Nanobody variants against an Imm33 domain protein

This site asks a binder to cover exposed nonpolar side chains while also satisfying the charged groups and loop backbone that lie among them. It spans strands, loops and a helical patch of an Immunity protein Imm33 domain-containing protein from Actinomycetes. All structures here are models, and every effect on binding is a prediction drawn from them, not a measurement.

Target sequence: MEFIPNAGACLATLNVINRTGVVRWMVRVPSQMPADNGWQIMSHLDTTEYLNDLANWQIVDFNDLCAIEPALIGIWDMPVGSDLQIVRDDRIRIFDTPTGREIPVEAWYVPPDKRA

Starting nanobody: QVQLQESGGGLVQPGGSLRLSCAASGFTISDYVMSWVRQAPGEGREWVSSIGPLGARKYYADSVKGRFTIARDNVKNTLYLLMDSLKSDDTAVYYCARIDFSPYDVEISWGQGTQVTVSS

The two are predicted to dock like this:
Amino acid sequence: MEFIPNAGACLATLNVINRTGVVRWMVRVPSQMPADNGWQIMSHLDTTEYLNDLANWQIVDFNDLCAIEPALIGIWDMPVGSDLQIVRDDRIRIFDTPTGREIPVEAWYVPPDKRA
Amino acid sequence: QVQLQESGGGLVQPGGSLRLSCAASGFTISDYVMSWVRQAPGEGREWVSSIGPLGARKYYADSVKGRFTIARDNVKNTLYLLMDSLKSDDTAVYYCARIDFSPYDVEISWGQGTQVTVSS
């Protein structure tokens, strides 16, 4: 299912892809390849040792990850350098990691077919 | 049980340098986002710099980039802010903060602050 037109590919850990953990931590880095959107998507189970092992990462379609965690739709167009956390209570909230400030829902990306 | 104690503030001339320290107890600083935040008289709190878990990522406000360096010593469980090329606009109380991203909320723990005064 395509939530975001031309969203491209990203990196995600196996704990995200296999649904062993839940999406928790998302960072956007510069990309050298047009198809790579620069997002790195990590789970709440991912330790530093786990993240340092390249075997625990895969290139995946960003829209496929949005099917796993719909909150990822909201971060789509946030700039390179973004470092974000998902926090859950009665609803999903997204926070800027360096400042601890919540990203208001008004700043979340809305797909073109949901705007009109 | 979470305690943060800042030190190293003082009076310094413009262009001078200071190193702030934040001794942490009750938790391991490398497991958390640690931040420096400052507050000038009559102003709100201004975020200055953060360091991510395990020291992998460092962040700076535009107003301090190139002049300030955040660092930590995991053996001493201590956070640092190295301040160079100080300006009068840097005069503030500097607070150390721990940001805890729990599953249900964001909790920030604060130190008591250390005064930095930059005056000629």
């Amino acid at each position: 299912m395509e939530f975001i037109p031309n969203a491209g590919a990203c990196l995600a850990t196996l704990n995200v892809i296999n649904r062993t953990g839940v999406v928790r931590w998302m960072v956007r880095v510069p990309s050298q390849m047009p198809a790579d959107n620069g997002w790195q998507i990590m789970s709440h189970l991912d330790t530093t040792e786990y993240l340092n092992d390249l075997a625990n990462w895969q290139i995946v379609d960003f829209n496929d990850l949005c099917a796993i965690e719909p909150a990822l739709i909201g971060i789509w167009d946030m700039p390179v350098g973004s470092d974000l956390q998902i926090v859950r209570d009665d609803r999903i909230r997204i926070f800027d990691t360096p400042t601890g400030r919540e990203i208001p829902v008004e700043a979340w990306y809305v797909p073109p077919d949901k705007r009109a | 049980q979470v305690q943060l104690q800042e030190s190293g503030g003082g009076l310094v001339q413009p262009g001078g340098s200071l190193r702030l320290s934040c001794a942490a107890s009750g938790f391991t600083i490398s497991d958390y986002v640690m931040s420096w935040v400052r507050q000038a008289p009559g102003e709100g709190r201004e975020w200055v710099s953060s360091i991510g878990p395990l020291g992998a990522r460092k962040y700076y406000a535009d107003s301090v980039k190139g002049r300030f360096t955040i660092a930590r010593d995991n053996v001493k469980n201590t956070l640092y802010l190295l301040m160079d090329s100080l300006k009068s606009d840097d005069t503030a109380v500097y607070y150390c903060a721990r940001i805890d991203f729990s599953p249900y909320d964001v909790e920030i723990s604060w130190g008591q602050g250390t005064q930095v005064t930059v005056s000629s």

Numbering is sequential along each chain and follows no antibody scheme. Residues belong to the nanobody unless marked as the target's. Each candidate is made from, and compared with, the incumbent: the best design so far, initially the starting nanobody.

1. S50M, F101Q and S102Q are predicted to weaken binding greatly. In the incumbent, S50 in CDR2 hydrogen-bonds to the backbone of target P98, while F101 in CDR3 lies against target Q85, F95, T97 and G100. The backbones of F101 and S102 both bond to target R24. The candidate has no reliable pose, but losing a small hydroxyl and an aromatic ring is a plausible cause.

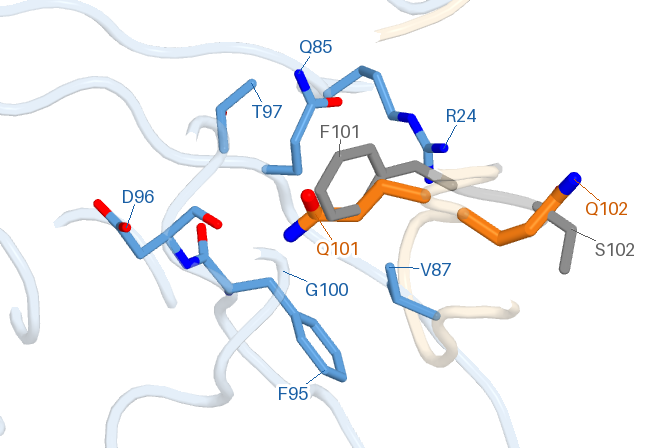
F101Q and S102Q overlaid on the incumbent's pose near target R24, Q85 and F95, with old side chains gray, new ones orange and target residues blue. The close-ups each come from a single predicted structure, whose polar contacts are dashed; some don't hold up in repeat predictions, and the text doesn't count them.

2. With S50N and P103L, computed binding goes down sharply. P103 in CDR3 shares a backbone hydrogen bond with target R88, and the model cannot place the mutant with confidence. Asparagine can still donate a hydrogen bond, but may be too long for serine's place beside target P98.

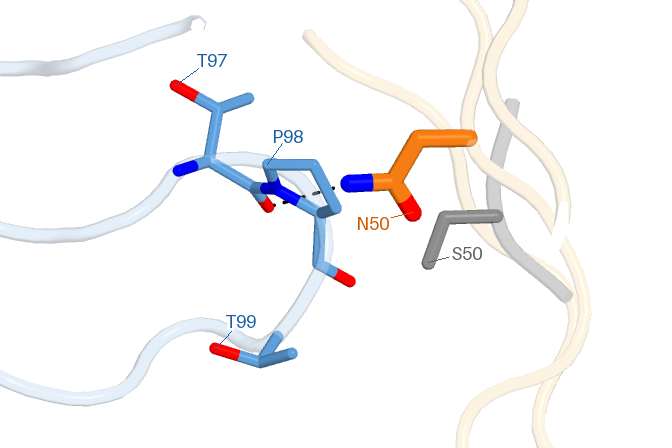
S50N beside target T97, P98 and T99.

3. R57I and S102R are predicted to diminish binding. They remove a CDR2 arginine that rests on target V27 and add one where the backbone bonds to target R24. Repulsion from that target arginine is possible, though no dependable pose confirms it.

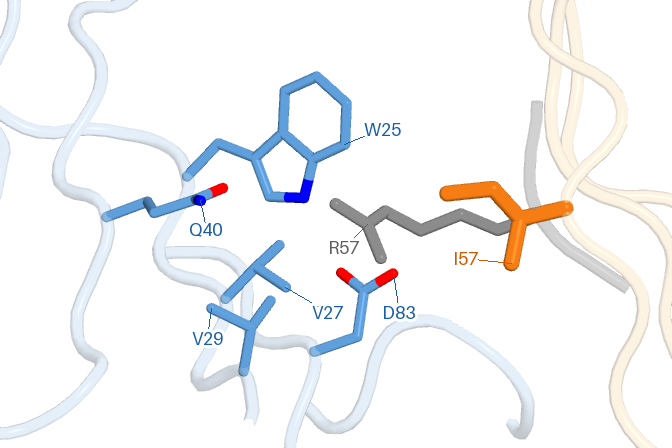
R57I near target V27, Q40 and D83.

4. L54I and P103F are predicted to boost binding greatly. Isoleucine at CDR2 position 54 touches target T48, just as leucine does. F103 keeps the backbone bond to target R88 and adds packing against target V22, H44 and R88. The gain probably comes from the ring covering surface that proline cannot reach. This candidate becomes the incumbent.

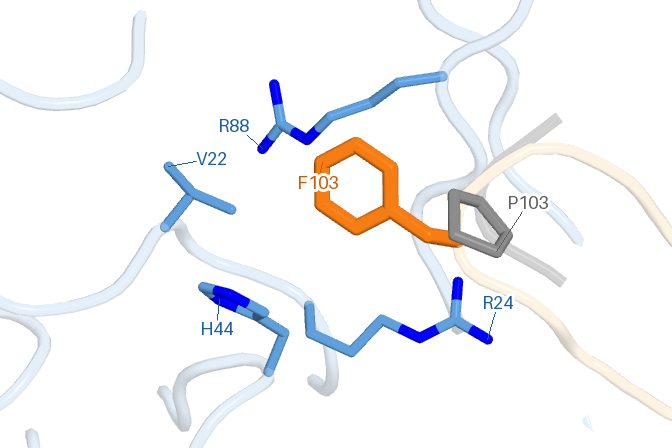
P103F among target V22, R24, H44 and R88.

5. With I54L, G55L and S102G, computed binding goes up. Position 54 trades target T48 for target W25, and L55 also meets W25, where glycine has no stable contact. G102 makes a backbone hydrogen bond to target R24, which the incumbent's serine only grazes. Both burial of the tryptophan and a better-seated CDR3 backbone could contribute. All three mutations carry forward.

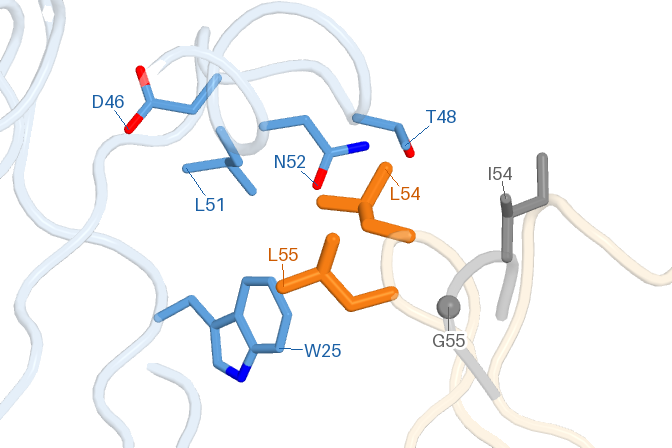
I54L and G55L near target W25, T48 and L51.

6. S50R, I99L and G102F are predicted to weaken binding severely. The incumbent's I99, in CDR3, sits against target T99 and G100, on the same loop that S50 bonds to. No trustworthy pose emerges, so crowding by the much larger residues at 50 and 102 remains an inference.

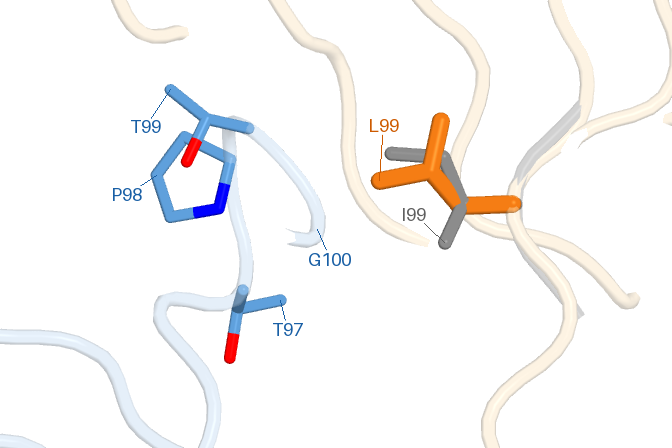
I99L overlaid on the incumbent's pose beside target T97 through G100.

7. R57I and Y59D send computed binding far down. Y59 in CDR2 hydrogen-bonds to target D83 and packs against target D83 and P98, whereas D59 merely brushes the proline. Position 57 makes only marginal contact before and after. The likelier cost is therefore the exchange of a ring and hydroxyl for a carboxylate near an acidic target residue.

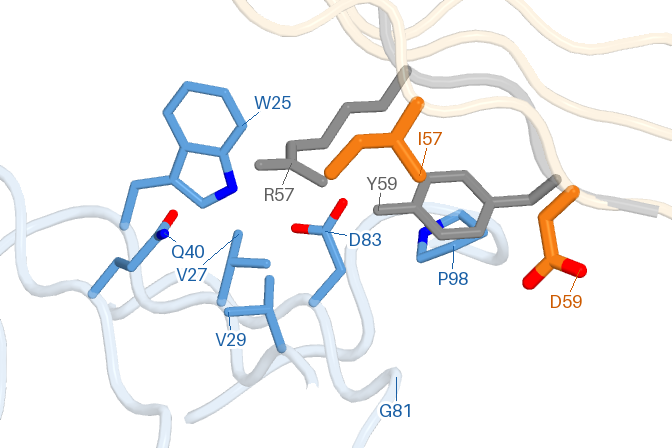
Y59D and R57I near target V27, D83 and P98.

8. L54I, K58I and G102S leave computed binding about the same. I54 touches target W25 and T48, position 58 stays out of steady contact, and S102 retains the backbone bond to target R24. Elsewhere, R57 picks up target W25 while F103 loses target H44. These shifts may offset one another, and the incumbent stays.

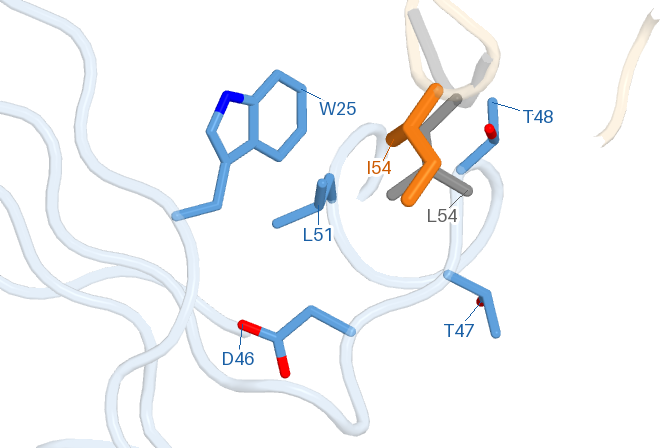
L54I near target W25, T48 and L51.

9. R57G, I99V and Y104F are predicted to diminish binding greatly. R57 and CDR3 residue Y104 only skim the target in the incumbent, and the candidate cannot be placed reliably. Valine may reach target T99 and G100 less well, and glycine may loosen CDR2, but the contacts do not explain so large a drop.

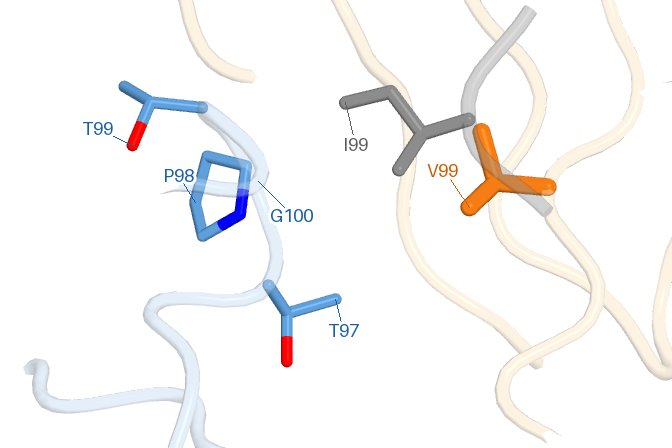
I99V beside target P98, T99 and G100.

10. With R57V and Y59D, computed binding goes down steeply. The pose is uncertain, but the result echoes candidate 7. Aspartate presumably cannot replace the tyrosine's hydrogen bond to target D83, whichever branched residue occupies position 57.

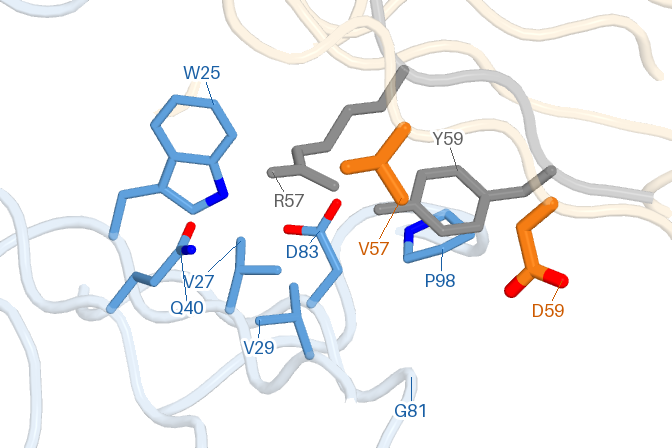
Y59D and R57V near target V27, D83 and P98.

11. Y59A, G102S and Y104W are predicted to weaken binding greatly. A59 still touches target P98 but loses target D83. S102 keeps the bond to target R24, and W104 gains packing on target D89. Meanwhile F103 loses target V22 and V106 loses target V87, so a disturbed CDR3 may add to the cost of removing Y59.

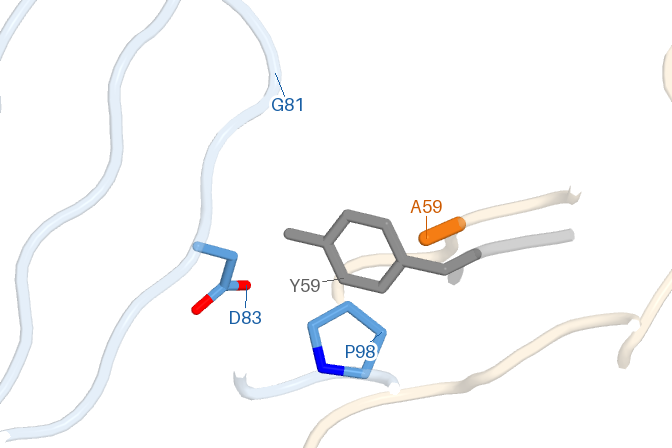
Y59A beside target G81, D83 and P98.

12. L54M, Y59I and G102W bring computed binding down sharply. The original residues engage target W25, D83 and R24 respectively, and their replacements have no credible modeled position. Isoleucine has no hydroxyl to offer target D83, and tryptophan may not fit where glycine sits against target R24.

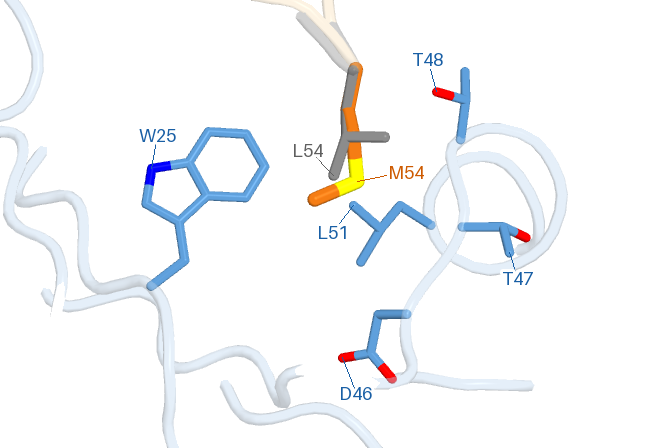
L54M near target W25, T48 and L51.

13. F103E and V106Y are predicted to diminish binding severely. E103 gives up the ring's packing and the backbone bond to target R88, and G102 loses its bond to target R24. Y106 keeps target F95 and exchanges target V87 for packing and a hydrogen bond at the backbone of target G100, apparently too little to compensate. Despite the nearby target arginines, glutamate forms no salt bridge.

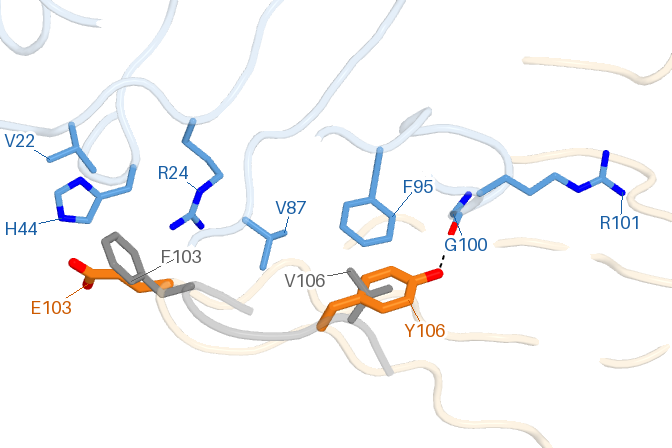
F103E and V106Y near target V22, H44, F95 and G100.

14. G52T and L54Y are predicted to strengthen binding. Y54 keeps the contact with target W25, extends to the helical target residues L51 and N52, and hydrogen-bonds to the backbone of target L51. T52 makes only glancing contact, where glycine has no stable partner. P53 now meets target W25, L55 leaves it, and I99 loses target T99. The tyrosine's reach is the likeliest benefit, though T52 may help shape CDR2. Both mutations pass into the new incumbent.

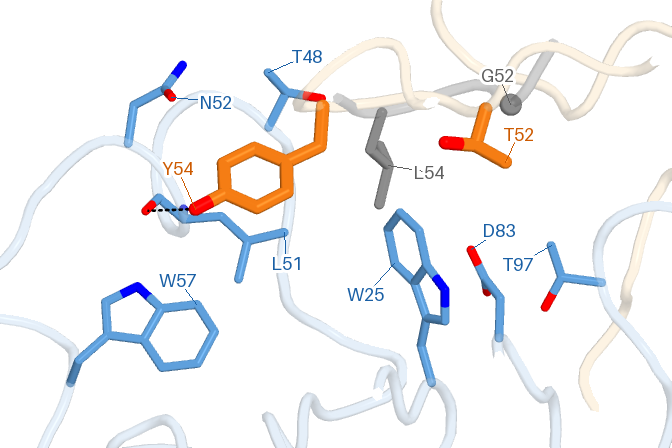
L54Y and G52T near target W25, L51, N52 and D83.

15. With S50I, I99M and F101Y, computed binding goes far down. All three original residues contact the target loop from T97 to G100, and the candidate has no convincing pose. Isoleucine cannot make the side-chain hydrogen bond of S50, which may matter, but its effect cannot be separated from the others.

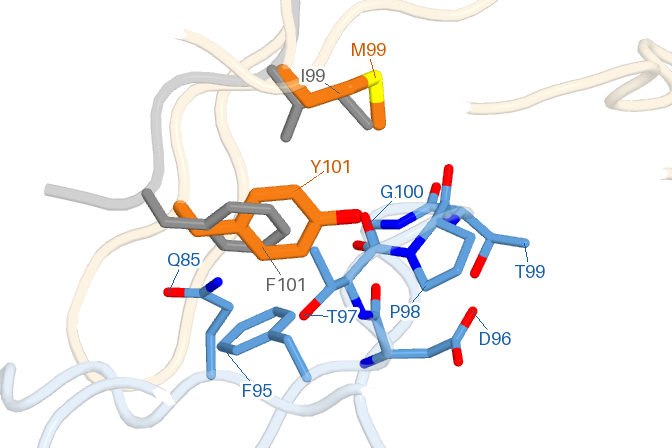
F101Y and I99M overlaid on the incumbent's pose near target F95, T97 and G100.

16. F101R, F103Y and Y104H are predicted to weaken binding greatly. The new contacts cannot be modeled with confidence. Arginine probably suits the surface around target F95 less well than phenylalanine does, and an added hydroxyl at 103 may be awkward near target V22. Y104 has little contact to lose.

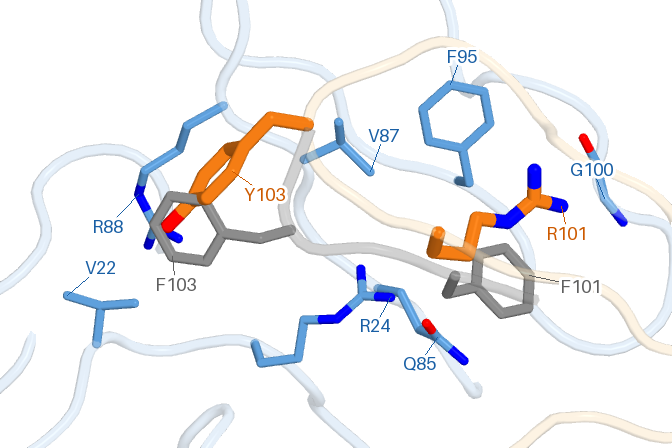
F101R and F103Y near target V22, R24, R88 and F95.

17. R57D and F101Y take computed binding down. In this incumbent, R57 rests on target V27 and hydrogen-bonds to target Q40, whereas D57 puts a negative charge near target D83. Y101 retains the phenylalanine's contacts and adds hydrogen bonds to the backbone of target D96, T97 and G100. Y54 gains target T48, and P53 loses target W25. Repulsion and lost contacts at 57 plausibly outweigh any benefit from the new hydroxyl.

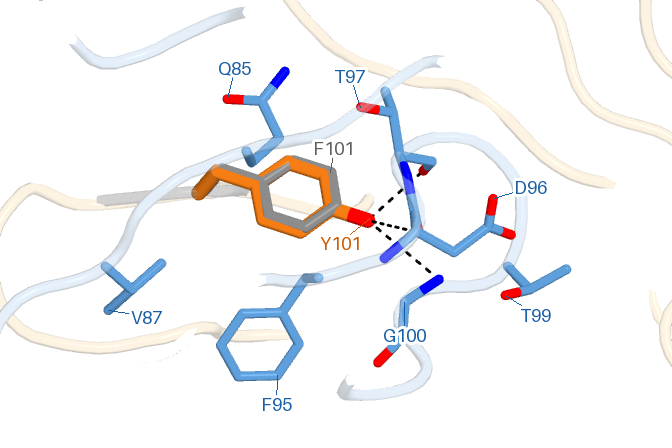
F101Y among target Q85, F95, D96, T97 and G100.

18. V33I and F103A are predicted to diminish binding. In CDR1, I33 turns a faint contact with target T97 into packing. A103 still touches target H44 but loses target V22 and R88, including the backbone bond, which supports the view that the ring matters here.

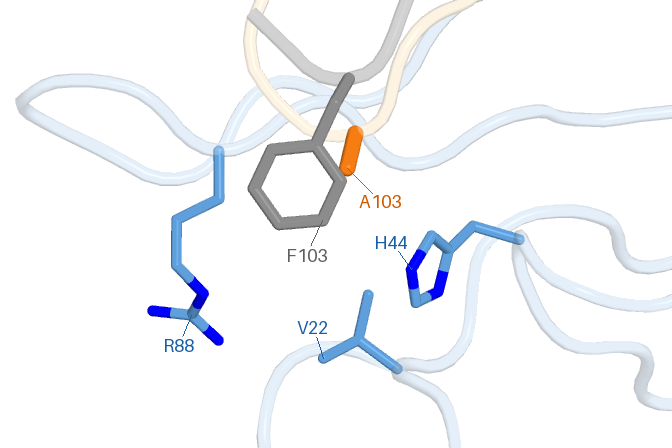
F103A beside target V22, H44 and R88.

19. With Y59W, Y104R and D105E, computed binding goes down sharply. W59 still packs against target D83 and P98 but lacks the hydrogen bond, and P53 loses target W25. Positions 104 and 105 remain peripheral. This suggests that an aromatic ring alone is not enough at 59, although the CDR3 mutations may also cost something.

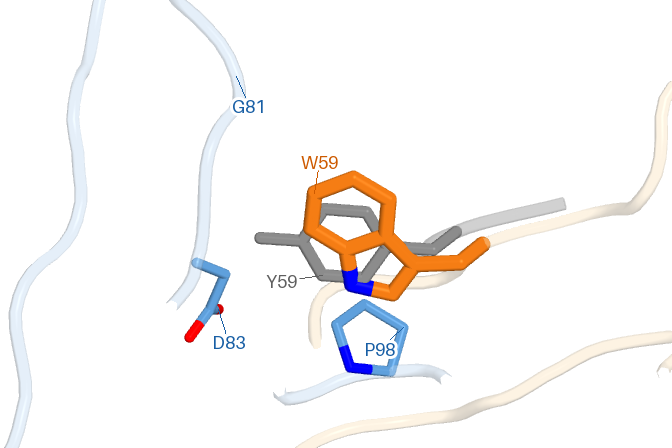
Y59W beside target G81, D83 and P98.

The best design overall is candidate 14, which has a confidently modeled interface and is predicted to bind far more strongly than the start. It carries G52T, L54Y, G55L, S102G and P103F.

Final sequence: QVQLQESGGGLVQPGGSLRLSCAASGFTISDYVMSWVRQAPGEGREWVSSITPYLARKYYADSVKGRFTIARDNVKNTLYLLMDSLKSDDTAVYYCARIDFGFYDVEISWGQGTQVTVSS

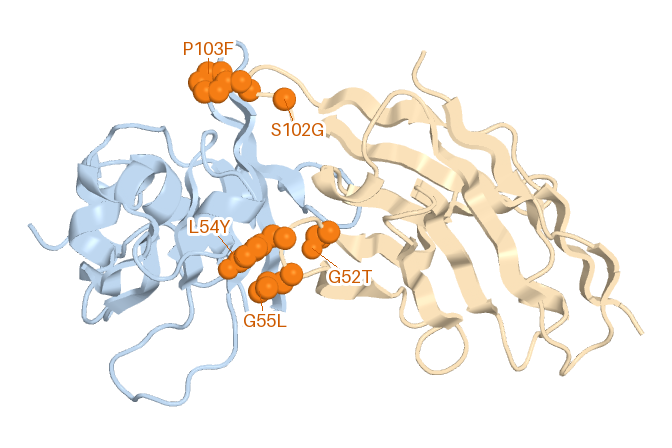
The final complex, with the target pale blue, the nanobody pale orange and side chains that differ from the start as orange spheres.

Because every candidate combines mutations, preferences at single positions are inferences. The predictions favor an interface carried by aromatic residues: Y54 on target W25, L51 and N52; Y59 on target D83 and P98; F101 around target F95; and F103 on target V22, H44 and R88. Tyrosine appears to suit 54 and 59 because it both packs and hydrogen-bonds. Tyrosine at 101 remains an open question, since it adds bonds but appears only in candidates predicted to be weaker.

Around these rings, the models favor keeping S35, framework W47 and S50 bonded to the backbone of target P98, with I99 against target G100 and V106 on target V87 and F95. They also favor arginine at 57, and glycine or serine at 102, where the backbone can approach target R24. They argue against larger residues at 50 or 102, acidic residues at 57 or 59 near target D83, any of the tested replacements for Y59 or I99, and loss of the ring at 101 or 103.